# Nanobody variants against a Mesonia receiver domain

The target is a response regulator receiver domain-containing protein from Mesonia, and the sequence used here may be a single domain of it.

Target sequence: MKICIIDDDKIYQLLMRKLISKIDANITVKVFCNGEDAFNFYKENTCTSEIILLDINMPKMNGWKFLDNIEEKKFKNSKIYLTTSSIAYSDKEKAKKYSIIEDYLVKPLTKEKIRELIKPYII

Starting nanobody (VHH): QLQLVESGGGLVQAGGSLRLSCTASGSSDFMGWFRQGPGKEREFVAVIDTDTGNTYYVDSVKGRFTISRDNAKNTLYLQMNSLKSEDTAVYYCAANDPEEPGFGYWGKGTRVTVSS

In silico complex, binder last:
């Protein structure tokens, strides 16, 4: 299986990749450090990741702007989780307006939370 | 658990060099250096993946600072060259938490002062 992480926090991404590898070394992790690079890639490519962890707060193109501009058909086999460092009621309500969003999660995503997300895709 | 002890801080002239050391009581997947300048929040400086040896730096120190590790001595180093007044801070050695993507173990810090 493949997980995509779209998050400008490069250290968080390093730690997440190592944590995922420790859970299951066969999981492939694709990373983007900003929404704009991810958007430009998926403009030309269908998403092959089963899980997308999309950060809200990113420079250039934030998580909301990314969702507003993508072609949803390119993500039809993906569960998109919106991630944030803190819970905001307005963000939680805004997330409900996007049918493509599977859930709204608070960072950091612990080892146990990641196991919960991947459980349907591994033995 | 994991204990981290920094040393090597001090007063140095701008343009000078300093080497920080951190002795660890055990190993972790990532070890690194963070710093806290006067009136600022703690910020990332450099990290090393202890398995692969891959290194990562904040942009402001690239080409000037080098992180390295002596596996035999379980010691982490930060070689700081071409020091600037902006590098004045308390430098902390850190190691990652195995249960979440974050640094969970910290040293007490060593002070670096760069004078003009």
């Amino acid at each position: 299986m493949k997980i995509c992480i779209i998050d400008d926090d490069k250290i968080y991404q390093l730690l997440m990749r190592k944590l995922i590898s420790k859970i299951d070394a066969n999981i492939t992790v694709k990373v983007f450090c900003n929404g704009e690079d991810a958007f430009n890639f998926y403009k030309e490519n269908t998403c092959t990741s089963e899980i997308i962890l999309l950060d809200i707060n990113m420079p250039k193109m934030n998580g909301w702007k990314f969702l507003d501009n993508i072609e949803e058909k390119k993500f039809k086999n993906s569960k998109i989780y919106l991630t944030t460092s803190s819970i905001a009621y307005s963000d939680k309500e805004k997330a409900k307006k996007y049918s493509i969003i599977e859930d709204y999660l608070v960072k950091p995503l612990t080892k146990e939370k990641i196991r919960e997300l991947i459980k349907p895709y591994i033995i | 658990q994991l204990q981290l002890v920094e040393s090597g801080g001090g007063l140095v002239q701008a343009g000078g060099s300093l080497r920080l050391s951190c002795t660890a009581s055990g190993s972790s997947d990532f070890m690194g250096w963070f710093r806290q300048g006067p009136g600022k929040e703690r910020e990332f400086v450099a990290v090393i993946d202890t398995d692969t040896g891959n290194t990562y730096y904040v942009d402001s120190v690239k080409g000037r600072f080098t992180i390295s590790r002596d596996n035999a001595k379980n010691t982490l180093y930060l070689q700081m060259n071409s020091l600037k007044s902006e590098d004045t801070a308390v430098y902390y050695c850190a190691a990652n938490d195995p249960e979440e993507p974050g640094f969970g173990y910290w040293g007490k810090g060593t002070r670096v002062t760069v004078s003009s």

The site combines a hydrophobic helical surface (Ile11, Tyr12, Leu14, Leu15, Met16) with a loop (Pro108, Leu109, Thr110). Target Lys18, Lys22 and Lys111 add positive charge.

In the starting binder, Phe30, Phe44, Tyr56, Asn96 and Phe103 lie against the helical surface, while Asp29, Asp49 and Asp51 form salt bridges with Lys18 or Lys22. Binder residues 99 to 101 run along the target loop.

All structures and binding effects here are computed, and experiments might show otherwise. Each round mutates the incumbent, the best binder so far, and is compared with it.

## Round 1: Phe30Tyr, Tyr56Phe, Glu99Met

Together, Phe30Tyr, Tyr56Phe and Glu99Met are predicted to impair binding severely. In the incumbent, Phe30 rests against target Leu14, Leu15 and Lys18, Tyr56 meets Leu14, and Glu99 makes a backbone hydrogen bond with Lys111. The variant cannot be placed reliably, so its contacts are unknown and no single mutation can be blamed.

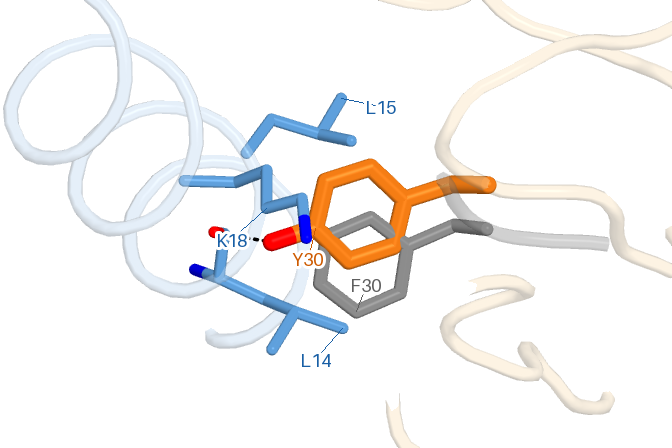
Phe30Tyr beside target Leu14, Leu15 and Lys18, with the old side chain gray, the new one orange and target residues blue. Dashes in these pictures mark polar contacts in a single prediction; the description keeps to bonds found in a majority of the models.

## Round 2: Asp49Phe, Glu99Asp, Pro101Thr

The combination of Asp49Phe, Glu99Asp and Pro101Thr is predicted to impair binding greatly. It removes a charge partner of target Lys18 and puts a polar side chain where proline nestles among target Tyr12, Leu15, Met16, Pro108 and Leu109. Either could matter, but there is no dependable model of the complex to tell.

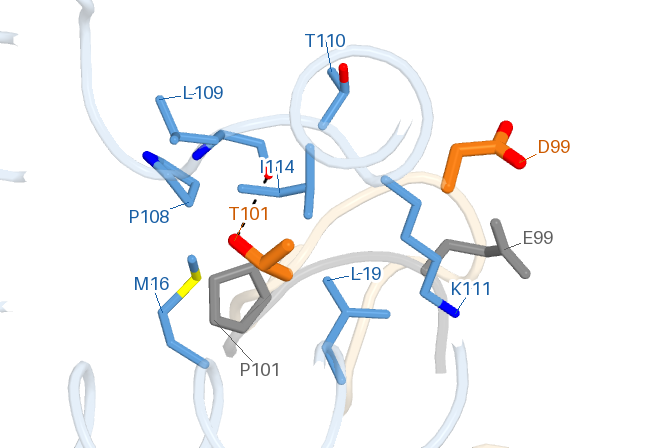
Pro101Thr and Glu99Asp near target Met16, Pro108, Leu109 and Lys111.

## Round 3: Asp49Pro, Asp51Tyr, Tyr56Gly

With Asp49Pro, Asp51Tyr and Tyr56Gly, predicted binding is strongly impaired. The carboxylates that pair with target Lys18 disappear, as does the ring against target Leu14. How this variant would dock is uncertain.

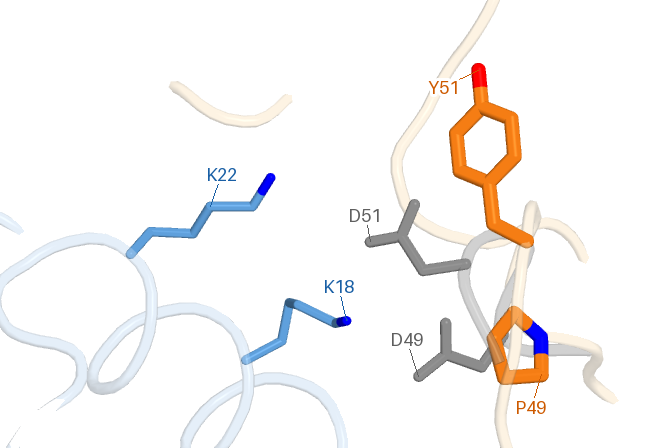
Asp51Tyr and Asp49Pro, overlaid on the incumbent's pose, with target Lys18 and Lys22.

## Round 4: Glu100Arg, Pro101Ala, Gly102Leu

Glu100Arg, Pro101Ala and Gly102Leu are jointly predicted to impair binding sharply. Beforehand, Glu100 lies against target Pro108 and Thr110, Pro101 spans helix and loop, and Gly102 grazes Leu15. No trustworthy arrangement emerges for the rewritten segment, and the starting design remains the incumbent.

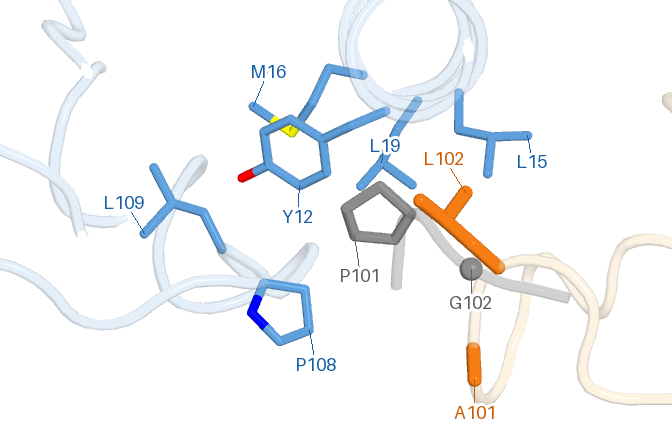
Pro101Ala and Gly102Leu, superimposed on the incumbent's pose, with target Tyr12, Leu15, Met16 and Pro108.

## Round 5: Glu100Ile

Glu100Ile is predicted to improve binding. Glutamate touches target Pro108 and Thr110, whereas isoleucine holds only Thr110, so broader contact is not the explanation. An uncharged side chain may be cheaper to shield from water against this loop than a carboxylate. The variant becomes the incumbent.

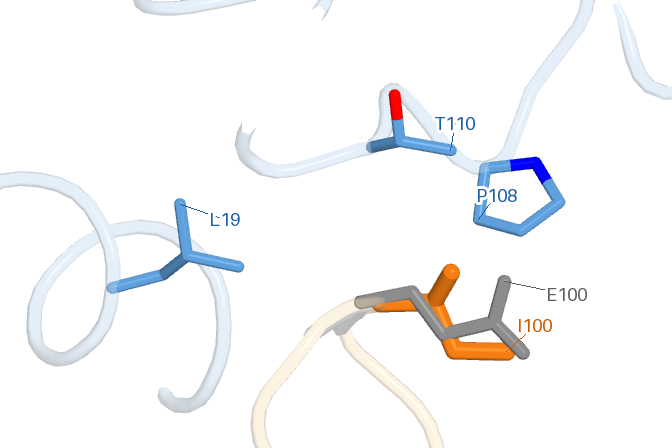
Glu100Ile with target Leu19, Pro108 and Thr110.

## Round 6: Asp49Ser

On its own, Asp49Ser is predicted to impair binding. Aspartate forms a salt bridge with target Lys18, while the short, neutral serine finds no lasting partner. A negative charge near this lysine seems useful, and Asp49 stays.

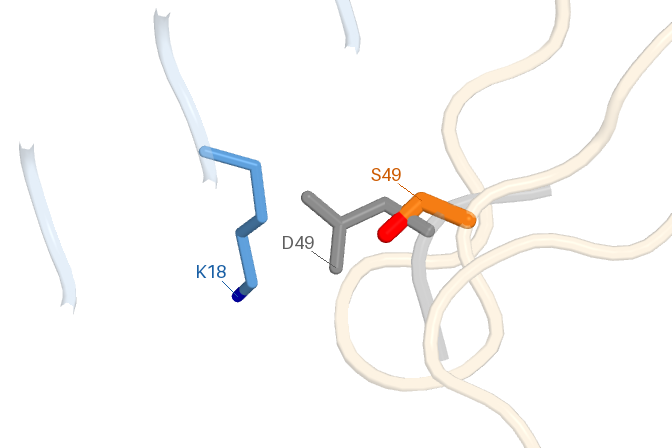
Asp49Ser beside target Lys18.

## Round 7: Ile100Tyr

Ile100Tyr leaves predicted binding about the same. The ring keeps the contact with target Thr110 and also reaches Pro108, suggesting that extra coverage of this loop earns little. The incumbent keeps isoleucine.

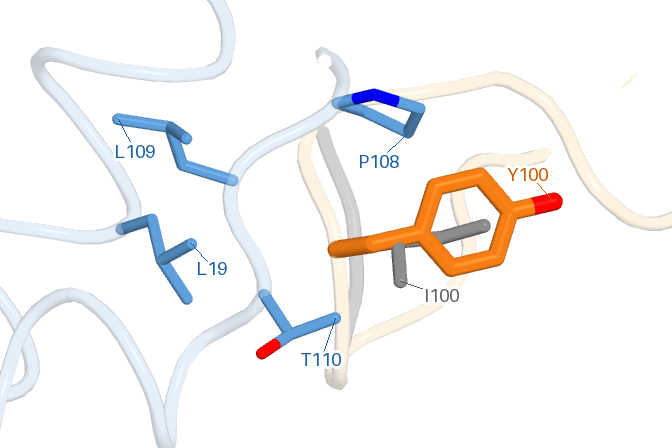
Ile100Tyr with target Leu19, Pro108, Leu109 and Thr110.

## Round 8: Glu99Tyr

No appreciable change in binding is predicted for Glu99Tyr. Both residues hydrogen-bond to target Lys111 from backbone to backbone, which probably explains why such different side chains are tolerated. The mutation is not kept.

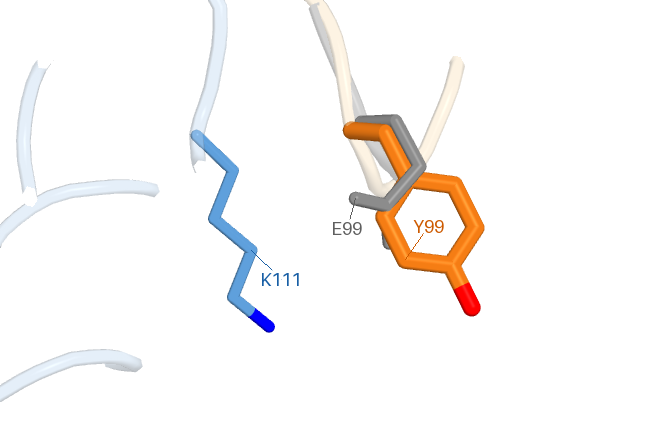
Glu99Tyr next to target Lys111.

## Round 9: Phe30Leu, Glu99Tyr, Phe103Ile

Combining Phe30Leu, Glu99Tyr and Phe103Ile is predicted to impair binding severely. Leu30 retains target Leu15 but loses Leu14 and Lys18, and Ile103 only brushes Leu15, which the phenylalanine rests against. New contacts from binder Val47, Asp49 and Tyr56 to target Ile11, Lys18 and Lys10, respectively, do not compensate.

Tyr99 keeps its backbone bond and is neutral alone, so the likely cause is losing one or both phenylalanine rings. The incumbent stands.

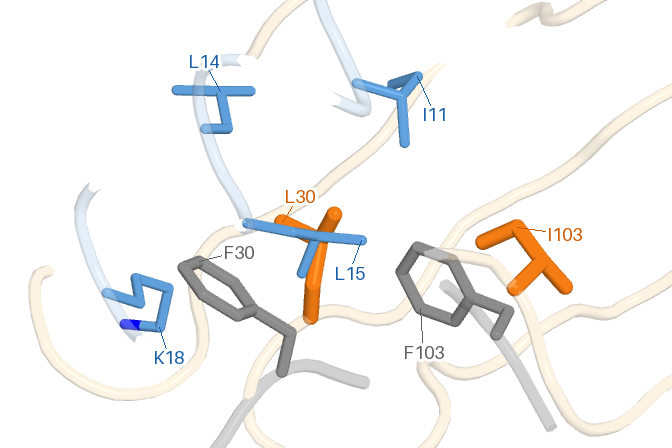
Phe30Leu and Phe103Ile with target Ile11, Leu14, Leu15 and Lys18.

## Round 10: Gly102Arg

Predicted binding improves with Gly102Arg. Arginine, like glycine, only skims target Leu15, so its own contacts do not explain the gain. Elsewhere, binder Asp29 settles against target Lys22 and binder Pro101 reaches target Leu19, which may reflect a small shift in fit. Arg102 is carried forward.

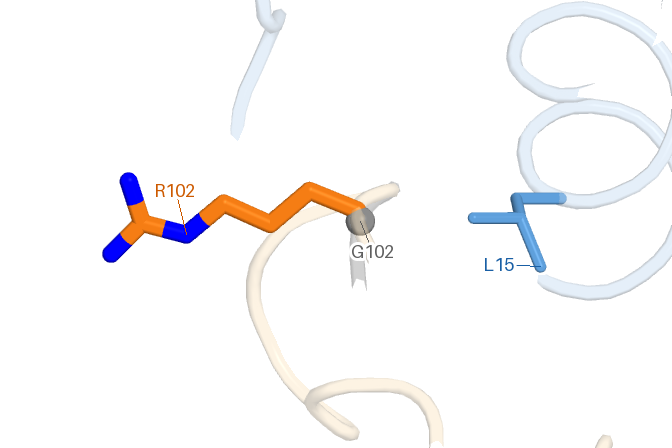
Gly102Arg near target Leu15.

## Round 11: Phe103Tyr

Phe103Tyr is predicted to impair binding. Either ring covers target Ile11 and Leu15. Binder Asp51 gains a salt bridge to target Lys22, while binder Asp29 loses its packing against that lysine. The added hydroxyl may be poorly suited to such nonpolar surroundings, and phenylalanine is retained.

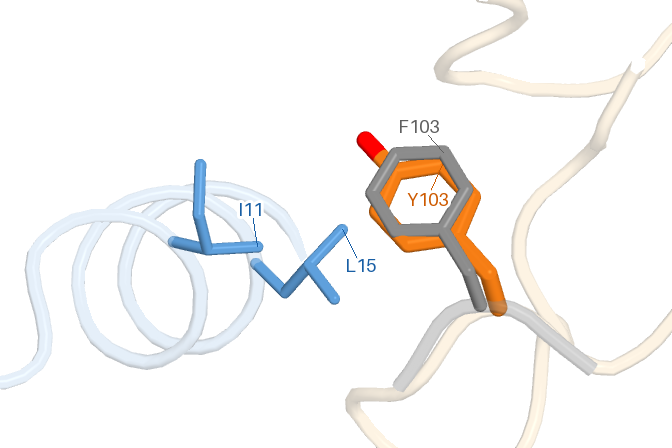
Phe103Tyr with target Ile11 and Leu15.

## Round 12: Asp51Tyr, Glu99Asp, Pro101Ala

As a set, Asp51Tyr, Glu99Asp and Pro101Ala are predicted to improve binding. Tyr51 gives up the salt bridge with target Lys18 and makes no stable contact. Asp99 keeps the backbone bond to target Lys111 and adds a salt bridge with it. Ala101 still sits against target Tyr12, Leu15 and Met16, but exchanges packing with Leu19, Pro108 and Leu109 for a backbone hydrogen bond to Leu109. Unlike proline, alanine has an amide hydrogen to donate.

Binder Ile100 and Arg102 pick up contact with target Thr110 and Pro108, respectively, and binder Asp29 loses its packing against Lys22. The new polar bonds plausibly drive the gain, though no mutation is isolated. Each also appears in a poorly performing combination in rounds 2 to 4, so a group's outcome need not apply to its members. All three enter the incumbent.

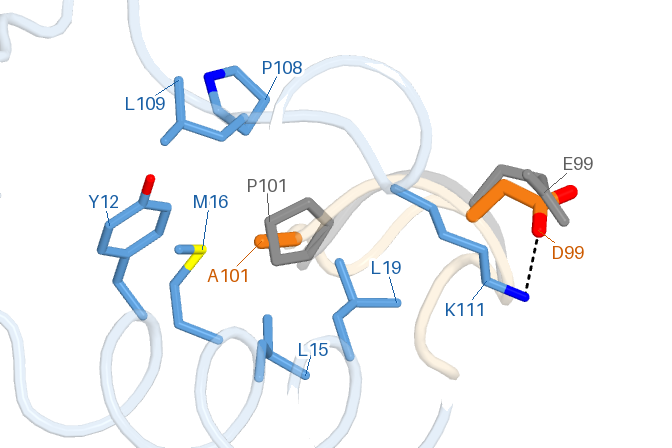
Pro101Ala and Glu99Asp with target Tyr12, Leu15, Met16, Leu109 and Lys111.

## Round 13: Ile100Val

Binding is predicted to hold steady with Ile100Val. The smaller valine preserves contact with target Pro108 and Thr110, so isoleucine's extra carbon appears dispensable. The incumbent is unchanged.

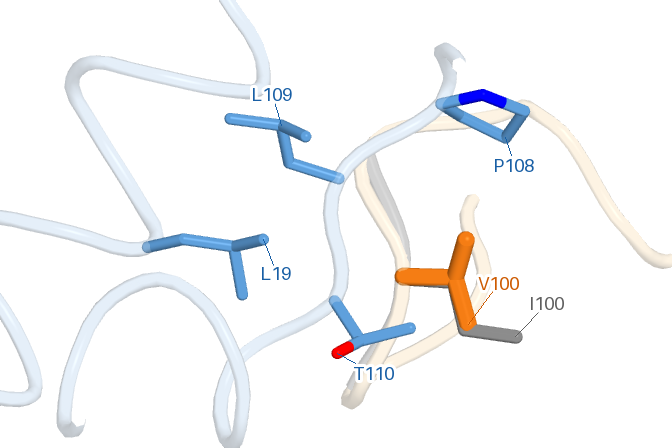
Ile100Val with target Leu19, Pro108, Leu109 and Thr110.

## Round 14: Val47Tyr

Val47Tyr makes little difference to predicted binding. Tyrosine keeps valine's contact with target Ile11 and extends to Leu14, but binder Tyr56 loses Leu14 and binder Asp49 loses its bridge to Lys18. Gain and losses may cancel, and Val47 stays.

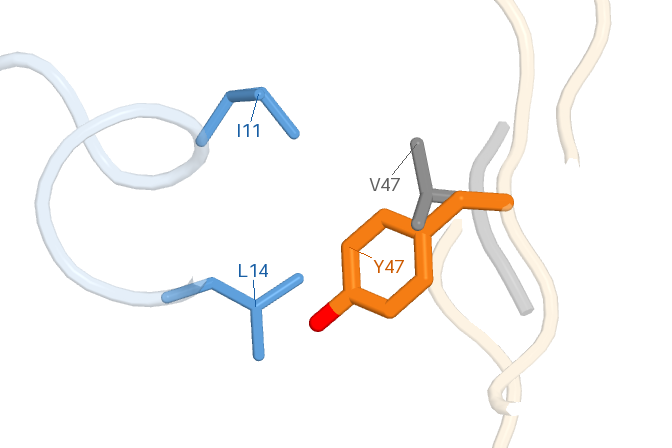
Val47Tyr beside target Ile11 and Leu14.

## Round 15: Ala101Gly

Ala101Gly is predicted to impair binding greatly. The backbone bond to target Leu109 survives, but packing against Tyr12, Leu15 and Met16 vanishes. Binder Asp49 also loses its bridge to Lys18, and Ile100 its contact with Thr110. Alanine's methyl probably anchors the segment in a hydrophobic recess, and glycine's flexibility may add to the cost. Alanine is kept.

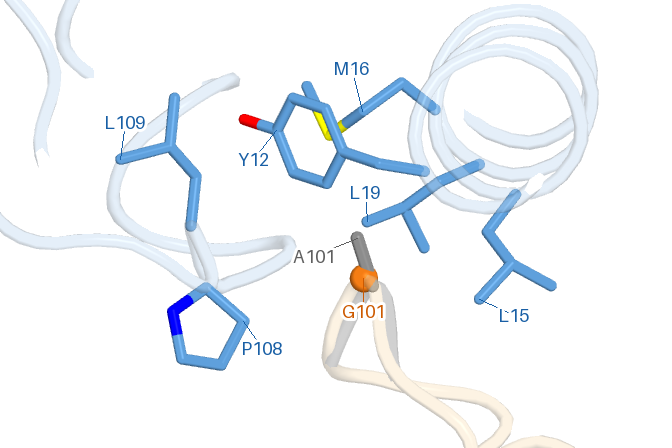
Ala101Gly among target Tyr12, Leu15, Met16 and Leu109.

## Round 16: Phe103Tyr

On the current incumbent, Phe103Tyr is again predicted to impair binding and is set aside. Contacts with target Ile11 and Leu15 persist and so do not explain the result. The same outcome in a second background supports the inference that the hydroxyl is unwelcome.

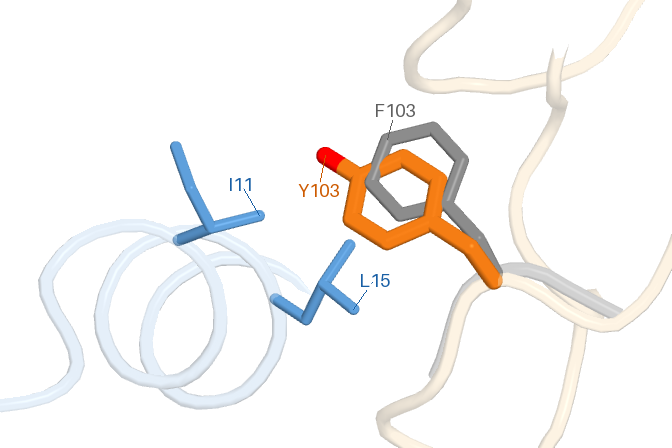
Phe103Tyr alongside target Ile11 and Leu15.

## Round 17: Asn96Asp

Predicted binding is essentially unchanged by Asn96Asp, which is not adopted. The contact with target Leu15 becomes marginal, and binder Asp49 loses its bridge to target Lys18. As in round 14, that bridge can lapse without net cost, so the penalty in round 6 may concern nearby charge more than a fixed pairing.

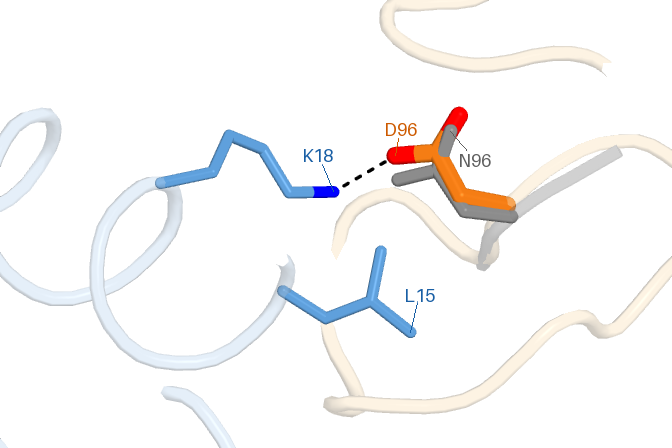
Asn96Asp with target Leu15 and Lys18.

## The final design

The best design overall is the round 12 variant, which is predicted to bind far better than the start. It carries Asp51Tyr, Glu99Asp, Glu100Ile, Pro101Ala and Gly102Arg, and its interface is modelled with confidence.

Final sequence: QLQLVESGGGLVQAGGSLRLSCTASGSSDFMGWFRQGPGKEREFVAVIDTYTGNTYYVDSVKGRFTISRDNAKNTLYLQMNSLKSEDTAVYYCAANDPDIARFGYWGKGTRVTVSS

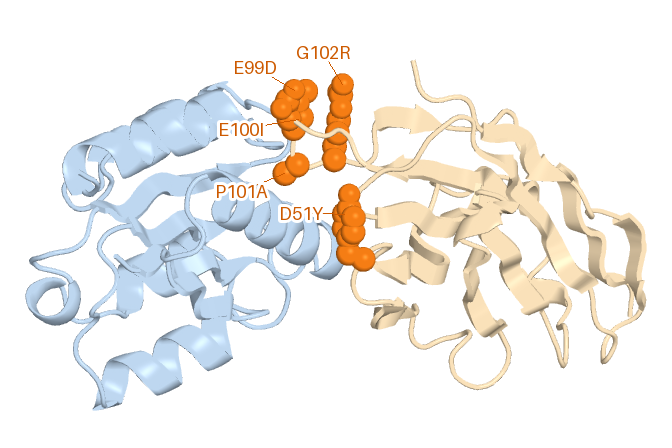
The whole final complex, with the target pale blue, the binder pale orange and side chains that differ from the start as orange spheres.

## What this target wants from a binder

The predictions favor nonpolar cover over target Ile11, Leu14 and Leu15, supplied by binder Phe30 and Phe103 with Phe44, Val47 and Tyr56 alongside. At binder position 101 they favor alanine, which offers both a methyl for the helical surface and a backbone bond to target Leu109. Position 100 does about equally well with uncharged isoleucine, valine or tyrosine, and arginine is preferred to glycine at 102, for unclear reasons.

Around this core, the favored design sets Asp29, Asp49 and Asp99 opposite target Lys22, Lys18 and Lys111, respectively, while position 51 need not be acidic. The predictions argue against glycine at 101, tyrosine at 103, serine at 49, and replacing the rings at 30 and 103 together with smaller aliphatic side chains.